Q: The target is FliS, a flagellar secretion chaperone from Spirochaetota: MNTDPLRAYRQTRVKTASQGQLIVMLYNEGLKQLKTAEREFQSSQPKLELVHNAIVKAQDIITELMVSLDFEKGGDIAQNLFHLYMYFNQKLVDVNLSKDASNLHEVYSLMESLRDAWAEIENTVPRQDHQVTGGVNLAG

The starting nanobody is: EVQLVESGGGLVQAGGSLRLSCVASGIDSDLSNMAWYRQPPGNERDWVATIFFAIKVYADSVKGRFTVSRDNAKNTLYLQMNSLEPEDTATYYCWDLTLSIWGQGTLVTVSS

Co-folded model of the target and the binder:
């Protein structure tokens, strides 16, 4: 089973605890926005403006993840993550147009699993006393 | 070109099991990023499960009953469906997230 090139990619992207924390924080904010939209869909009188705003914020976060991919070091893995993020953003467009929460659940479930995978790598990185040099180190 | 062909559908009694296959053919086929969808008669396609490398996620309606898996040596994606219910009746499609292509579909009918 030659089966976890995604884990290898994540390990090449996260060399410090602060890099891992920034990636996980972006995922957590995206998940927060998706959950906000889901809760509003389930309310007795959904405020569609709140759903729209939460979805747009989630899309902005997904776009940030996408533009920060390392295609030189990641190759096919980075390309697969790019396609997945494009897929997420299209699904979220569909949620805004159709008001159908089922597409939201797929995006949420995958992002949650990816967040957990990134958090696993963060916990394995040796702690170092580093200055954060700026930006979010997104590897997907 | 890459083609996806589903098989394994059929008629099954409620409570039964089926295993669906999605075989990829063509140059550069890769089943790392795949999903299963289903289309109940007269309805829209609904998401069932996604496999992204080692990550597997499922719709709430099938979680615990369905399992997605992949055999890279055979270029085949599987969906193991257990404890089938009449509500699982649908045409099942595999979808390649990277190539954005659908298979032809395989019909599953669950009778009560």
């Amino acid at each position: 089973m030659n089966t976890d090139p995604l884990r290898a990619y994540r390990q090449t992207r996260v060399k410090t605890a602060s890099q891992g924390q920034l990636i996980v924080m972006l995922y957590n904010e995206g998940l927060k926005q998706l959950k906000t939209a889901e809760r509003e869909f389930q309310s007795s009188q959904p405020k569609l403006e709140l759903v729209h705003n939460a979805i747009v914020k989630a899309q902005d976060i997904i776009t940030e993840l996408m533009v920060s991919l390392d295609f030189e070091k990641g190759g096919d893995i980075a390309q697969n993550l790019f396609h997945l993020y494009m897929y997420f953003n299209q699904k979220l467009v569909d949620v805004n147009l159709s008001k159908d929460a089922s597409n939201l659940h797929e995006v949420y479930s995958l992002m949650e699993s990816l967040r957990d995978a990134w958090a696993e790598i963060e916990n394995t990185v040796p702690r170092q006393d580093h200055q954060v040099t700026g930006g979010v180190n997104l590897a997907g | 070109e890459v083609q996806l062909v589903e098989s394994g559908g059929g008629l099954v009694q409620a409570g039964g099991s089926l295993r669906l296959s999605c075989v990829a053919s063509g140059i550069d086929s890769d089943l790392s990023n795949m999903a299963w969808y289903r289309q109940p008669p007269g309805n829209e396609r609904d998401w069932v499960a996604t496999i992204f490398f080692a990550i597997k996620v499922y719709a709430d309606s099938v979680k615990g009953r369905f399992t997605v898996s992949r055999d890279n040596a055979k270029n085949t994606l599987y969906l193991q469906m257990n404890s089938l219910e009449p509500e699982d009746t649908a045409t099942y499609y595999c979808w390649d997230l990277t190539l954005s292509i659908w298979g032809q579909g395989t019909l599953v009918t669950v009778s009560s």

Where do they meet?

A: On a largely helical surface of FliS. The nanobody's CDR2 covers a hydrophobic patch that includes the target's Leu81, Leu84, Leu110 and Leu114. CDR3 meets target Asn80, His83 and Tyr87, while the framework hydrogen-bonds to Tyr87, Lys91, His105 and Glu106. Numbering runs sequentially along each chain, following no antibody scheme. All structures and binding effects here are computed, not measured.

Q: What does the first round, Phe52→Ile in the nanobody's CDR2, do?

A: Phe52 rests against target Asn80, Leu81, Leu84 and Leu114. With the substitution, computed binding goes down. Isoleucine reaches only Leu84, and the nanobody's Trp47 and Thr50 lose their hydrogen bonds to target Glu106. The smaller side chain probably underfills the patch, so the starting sequence remains the working design.

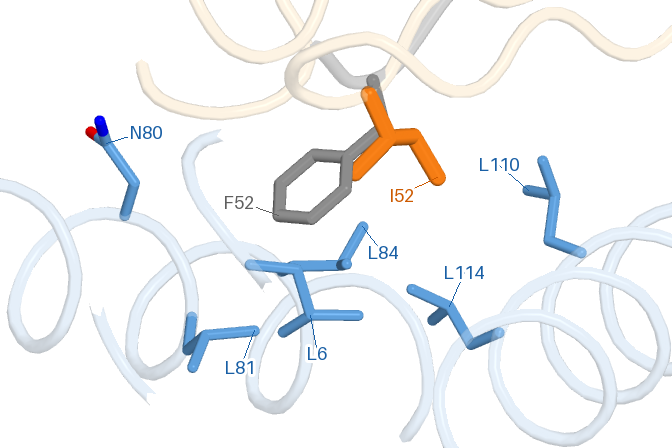
Phe52→Ile near target Leu81, Leu84 and Leu114, with the old side chain gray, the new one orange and target residues blue. Each close-up shows one of several predicted models, with close polar atoms joined by dashes; the text counts only contacts that most of the models share.

Q: And Val57→Ala in CDR2 with Leu97→Ile in CDR3?

A: Val57 touches target Ser109 and Leu110, and Leu97 touches Tyr87. The pair is predicted to boost binding, and both are kept. Alanine retains valine's partners, while isoleucine adds target Leu84. The nanobody's Trp47 gains contact with target Ser109, though it and Thr50 stop hydrogen-bonding to Glu106. Closer packing may outweigh that loss, but neither substitution can be credited alone.

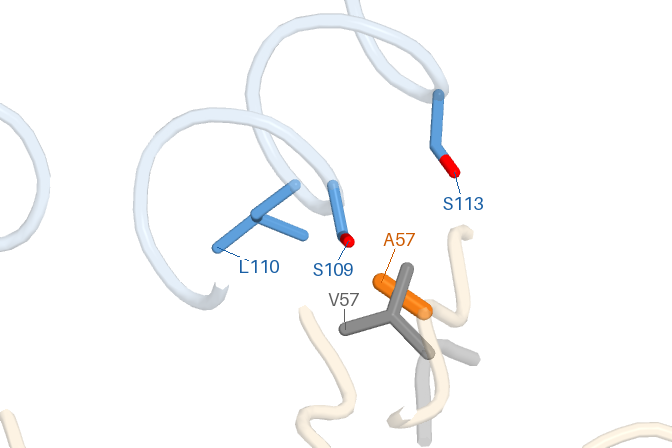
Val57→Ala beside target Ser109, Leu110 and Ser113.

Q: What about Ala54→Ser with Ala57→Thr, both in CDR2?

A: Ala54 only grazes target Thr3, while Ala57 lies against Ser109 and Leu110. Computed binding is essentially unchanged, so the working design stands. Serine finds no steady partner and threonine keeps the same neighbors. Their hydroxyls seem to add nothing useful.

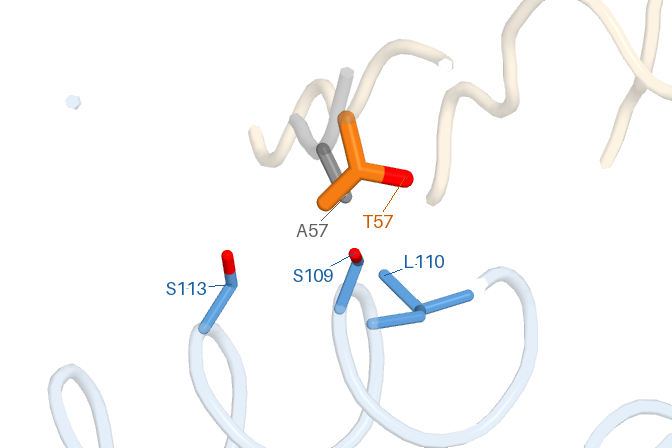
Ala57→Thr beside target Ser109, Leu110 and Ser113.

Q: How does Ile55→Lys, also in CDR2, fare?

A: Ile55 contacts target Leu6, Ser113, Leu114 and Ala117. The variant is predicted to bind much worse and is dropped. No reliable bound structure emerges, but a charge on this mostly nonpolar surface would plausibly cost hydration with little in return.

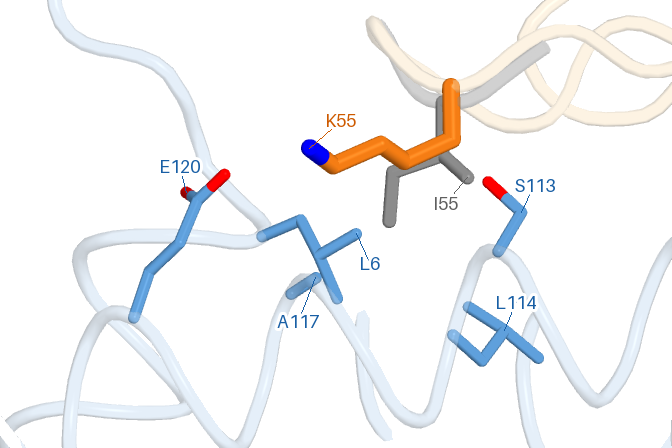
Ile55→Lys near target Leu6, Ser113, Leu114 and Ala117.

Q: Suppose Phe52→Ile is paired with Ala54→Val?

A: Phe52 now spans target Ile77, Asn80, Leu81, Leu84 and Leu114, while Ala54 skims Thr3. Computed binding goes down sharply, and neither is kept. The nanobody's placement becomes uncertain. Losing the ring is a reasonable suspect given the first round, although valine may contribute.

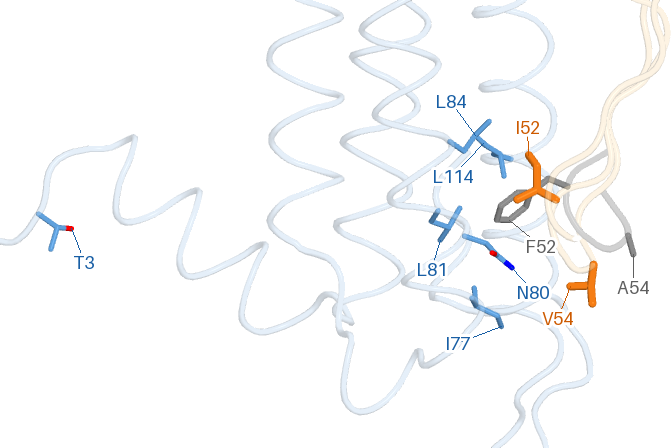
Phe52→Ile and Ala54→Val with target Thr3, Ile77, Leu81, Leu84 and Leu114.

Q: What happens with Ile55→Val?

A: The isoleucine sits against target Leu6, Ser113, Leu114 and Ala117. This variant is predicted to bind better and becomes the working design. Valine touches only Ser113 and Leu114, so the contacts don't explain the gain. A shorter nonpolar side chain may simply sit more comfortably.

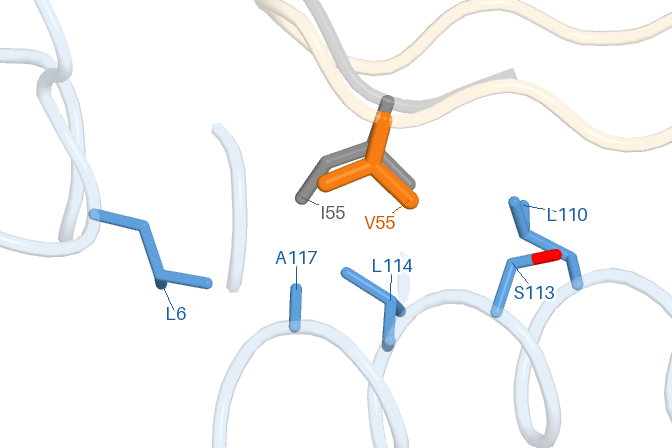
Ile55→Val near target Leu6, Ser113, Leu114 and Ala117.

Q: And Thr50→Met with Phe53→Tyr, both in CDR2?

A: Thr50 touches target Leu110, and Phe53 lies against Pro5, Ile77 and Asn80. Computed binding goes up, and both carry forward. Methionine extends to target Tyr87 and Glu106 as well as Leu110. Tyrosine keeps the ring's contacts and adds a hydrogen bond to target Asn80, which the nanobody's Asn33 now also touches. Fuller packing and the new bond could both help.

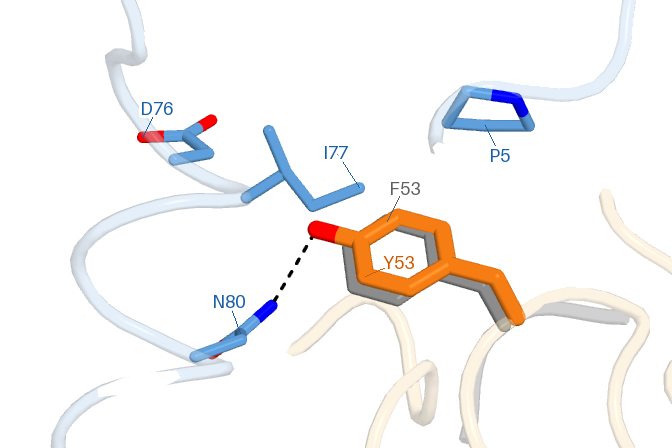
Phe53→Tyr among target Pro5, Asp76, Ile77 and Asn80.

Q: In CDR3, what do Ile97→Leu and Thr98→Val do?

A: Ile97 contacts target Leu84 and Tyr87, while Thr98 hydrogen-bonds to Asn80 and leans on His83. Together they are predicted to diminish binding greatly, and are discarded. Leucine keeps both partners, but valine, lacking a hydroxyl, retains only His83. Hydrogen bonds from nanobody Asn33 to the target's Asn80 backbone and from nanobody Tyr37 to target Lys91 also vanish, as does Met50's contact with target Glu106. Lost polar anchoring is a plausible cause, though the two effects cannot be separated.

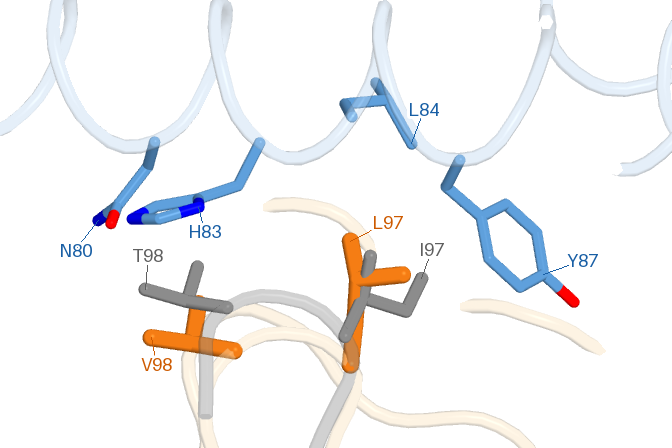
Ile97→Leu and Thr98→Val facing target Asn80, His83, Leu84 and Tyr87.

Q: How about Phe52→Leu with Thr98→Ala?

A: Phe52 covers the target's leucine patch, and Thr98 engages its Asn80 and His83. Computed binding drops steeply, so the working design is unchanged. No dependable arrangement is found. Removing either the ring or the hydroxyl could be responsible.

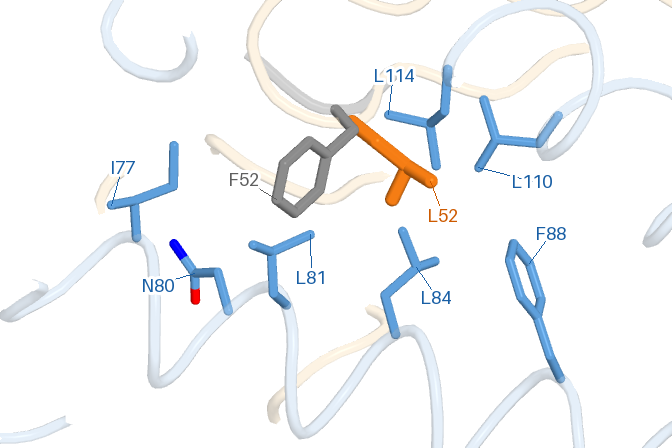
Phe52→Leu, with the variant laid onto the earlier design's pose, near target Leu81, Leu84 and Leu114.

Q: And Phe52→Val with Tyr53→Leu?

A: Both rings touch target Ile77 and Asn80. Phe52 also reaches Leu81, Leu84 and Leu114, while Tyr53 meets Pro5 and hydrogen-bonds to Asn80. The variant is predicted to bind far worse and is set aside. Valine contacts only target Leu84 and Leu110, and leucine just brushes Ile77 and Leu138. These smaller side chains apparently cannot replace the broad aromatic surfaces.

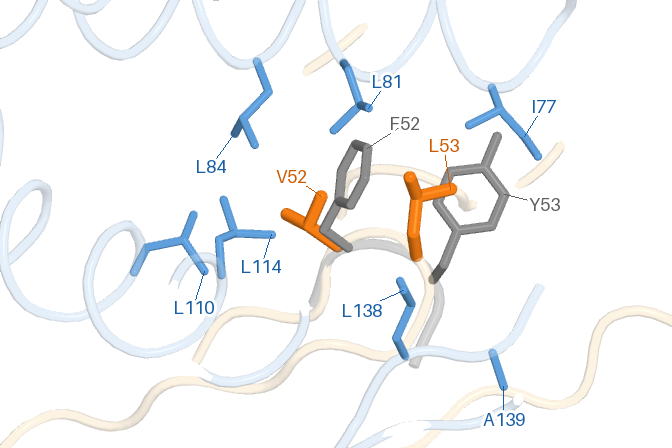
Phe52→Val and Tyr53→Leu near target Ile77, Leu84, Leu110 and Leu138.

Q: What does Tyr53→Phe do by itself?

A: Tyr53 rests on target Pro5, Ile77 and Asn80, hydrogen-bonding to the last. Computed binding goes down a long way, so tyrosine stays. Phenylalanine loses that bond and Pro5, while picking up target Leu138 and Ala139. The nanobody's Phe52 and Val55 also meet Leu138, but these additions evidently don't compensate. Since only the hydroxyl is removed, it appears important in this design.

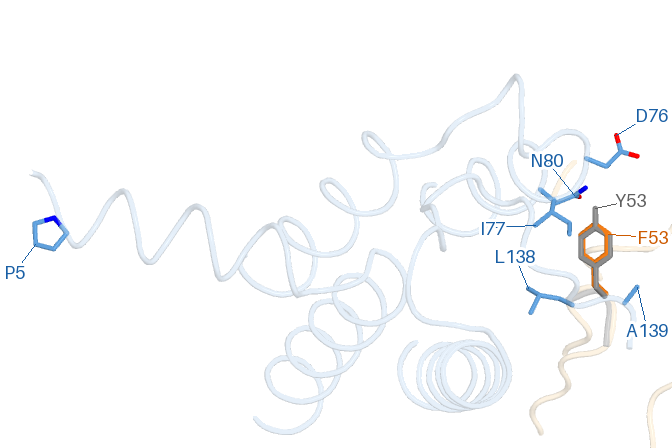
Tyr53→Phe with target Pro5, Ile77, Asn80, Leu138 and Ala139.

Q: What about Ser32→Asp in CDR1 with Phe52→Tyr?

A: Ser32 lightly touches target Asn80, and Phe52 occupies the hydrophobic patch. The pair is predicted to diminish binding severely and is not kept. The modelled complex is too uncertain to read. A hydroxyl among the target's leucines might be costly, but so might the new charge.

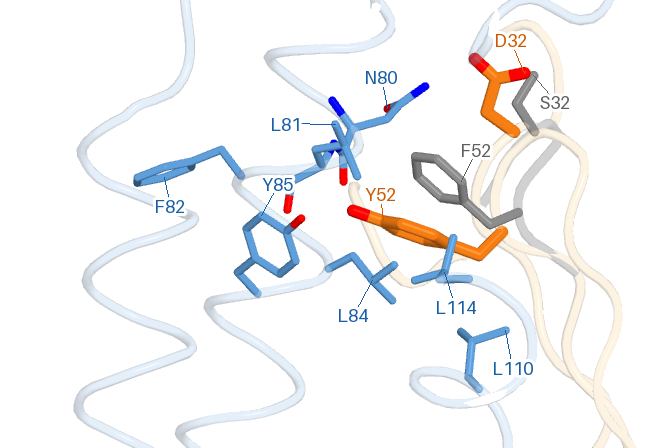
Phe52→Tyr and Ser32→Asp, with the variant laid onto the earlier design's pose, near target Asn80, Leu81 and Leu84.

Q: How does Ala57→Gln turn out?

A: Ala57 sits against target Ser109 and Leu110. Computed binding falls heavily, and alanine stays. The variant has no convincing docked position. Since valine and threonine are accommodated here, glutamine is probably too long for the space against the target helix.

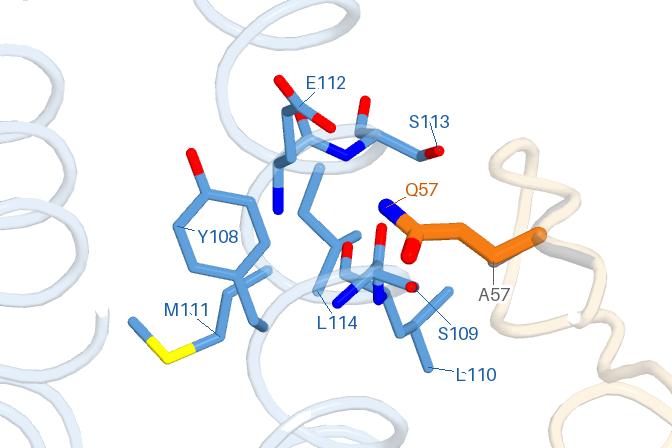
Ala57→Gln, with the variant laid onto the earlier design's pose, beside target Ser109, Leu110 and Ser113.

Q: And Met50→Asn with Thr98→His?

A: Met50 contacts target Tyr87, Glu106 and Leu110, while Thr98 engages Asn80 and His83. This variant is predicted to bind worse and is passed over. Asparagine keeps Leu110 and hydrogen-bonds to Glu106 but loses Tyr87. Histidine hydrogen-bonds to both Asn80 and His83, and the nanobody's Trp47 gains target His105. The extra bonds may not repay methionine's lost packing, though histidine's bulk could also matter.

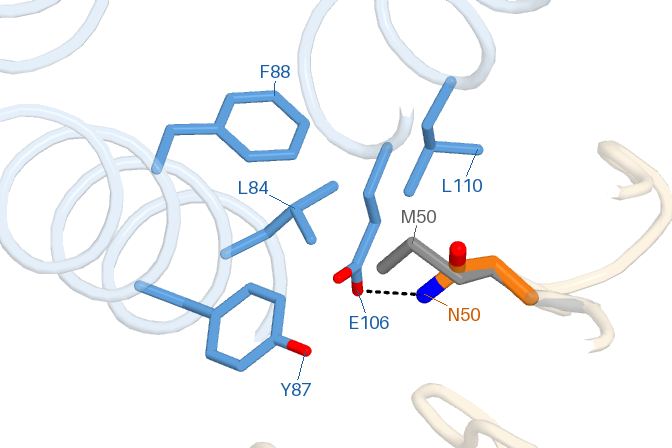
Met50→Asn near target Tyr87, Glu106 and Leu110.

Q: What does Tyr53→Arg do?

A: Tyr53 lies across target Pro5 and Ile77 and hydrogen-bonds to Asn80. With arginine, computed binding goes down markedly, so the working design holds. No trustworthy pose results. Arginine can donate hydrogen bonds, but its flexible, charged side chain probably cannot reproduce the ring's fit.

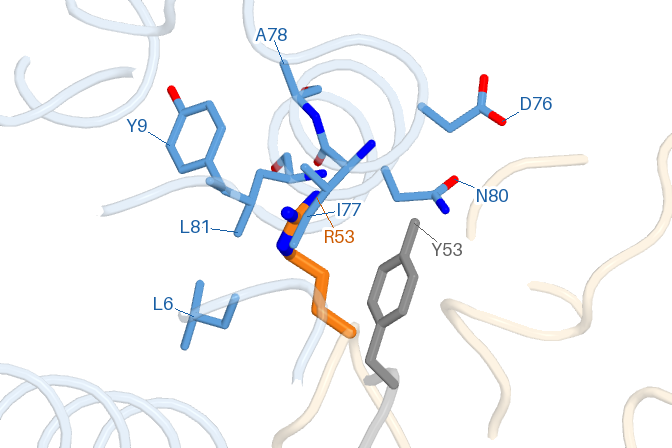
Tyr53→Arg, with the variant laid onto the earlier design's pose, near target Asp76, Ile77 and Asn80.

Q: Which design is best overall?

A: The one carrying Thr50→Met, Phe53→Tyr, Ile55→Val, Val57→Ala and Leu97→Ile. It has a confidently modelled interface and is predicted to bind far better than the start.

Its sequence is: EVQLVESGGGLVQAGGSLRLSCVASGIDSDLSNMAWYRQPPGNERDWVAMIFYAVKAYADSVKGRFTVSRDNAKNTLYLQMNSLEPEDTATYYCWDITLSIWGQGTLVTVSS

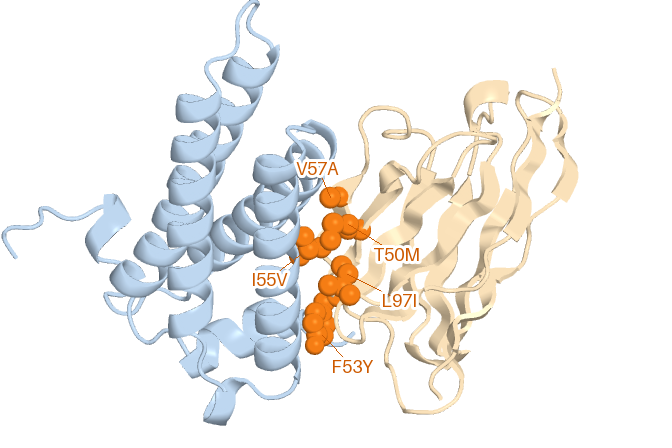
The final complex, with the target pale blue, the nanobody pale orange and side chains that differ from the start as orange spheres.

Q: What does this target want from a binder?

A: The predictions favor two neighboring rings in CDR2: Phe52 over the target's leucine patch, and Tyr53 against its Pro5 and Ile77 with a hydrogen bond to Asn80. They favor compact side chains at nanobody positions 55 and 57, namely valine and alanine, along the target helix bearing Ser109 to Leu114. The favored design also packs Met50 and Ile97 against target Tyr87 and bonds Thr98 to Asn80, though these three are never varied alone. Its framework Tyr37 hydrogen-bonds to target Tyr87, Lys91 and Glu106, and Asp60 to His105.

The predictions argue against shrinking position 52, removing the hydroxyl at 53, placing a positive charge at 53 or 55, or putting a long side chain at 57. More tentatively, they discourage giving up hydrogen bonding at 98.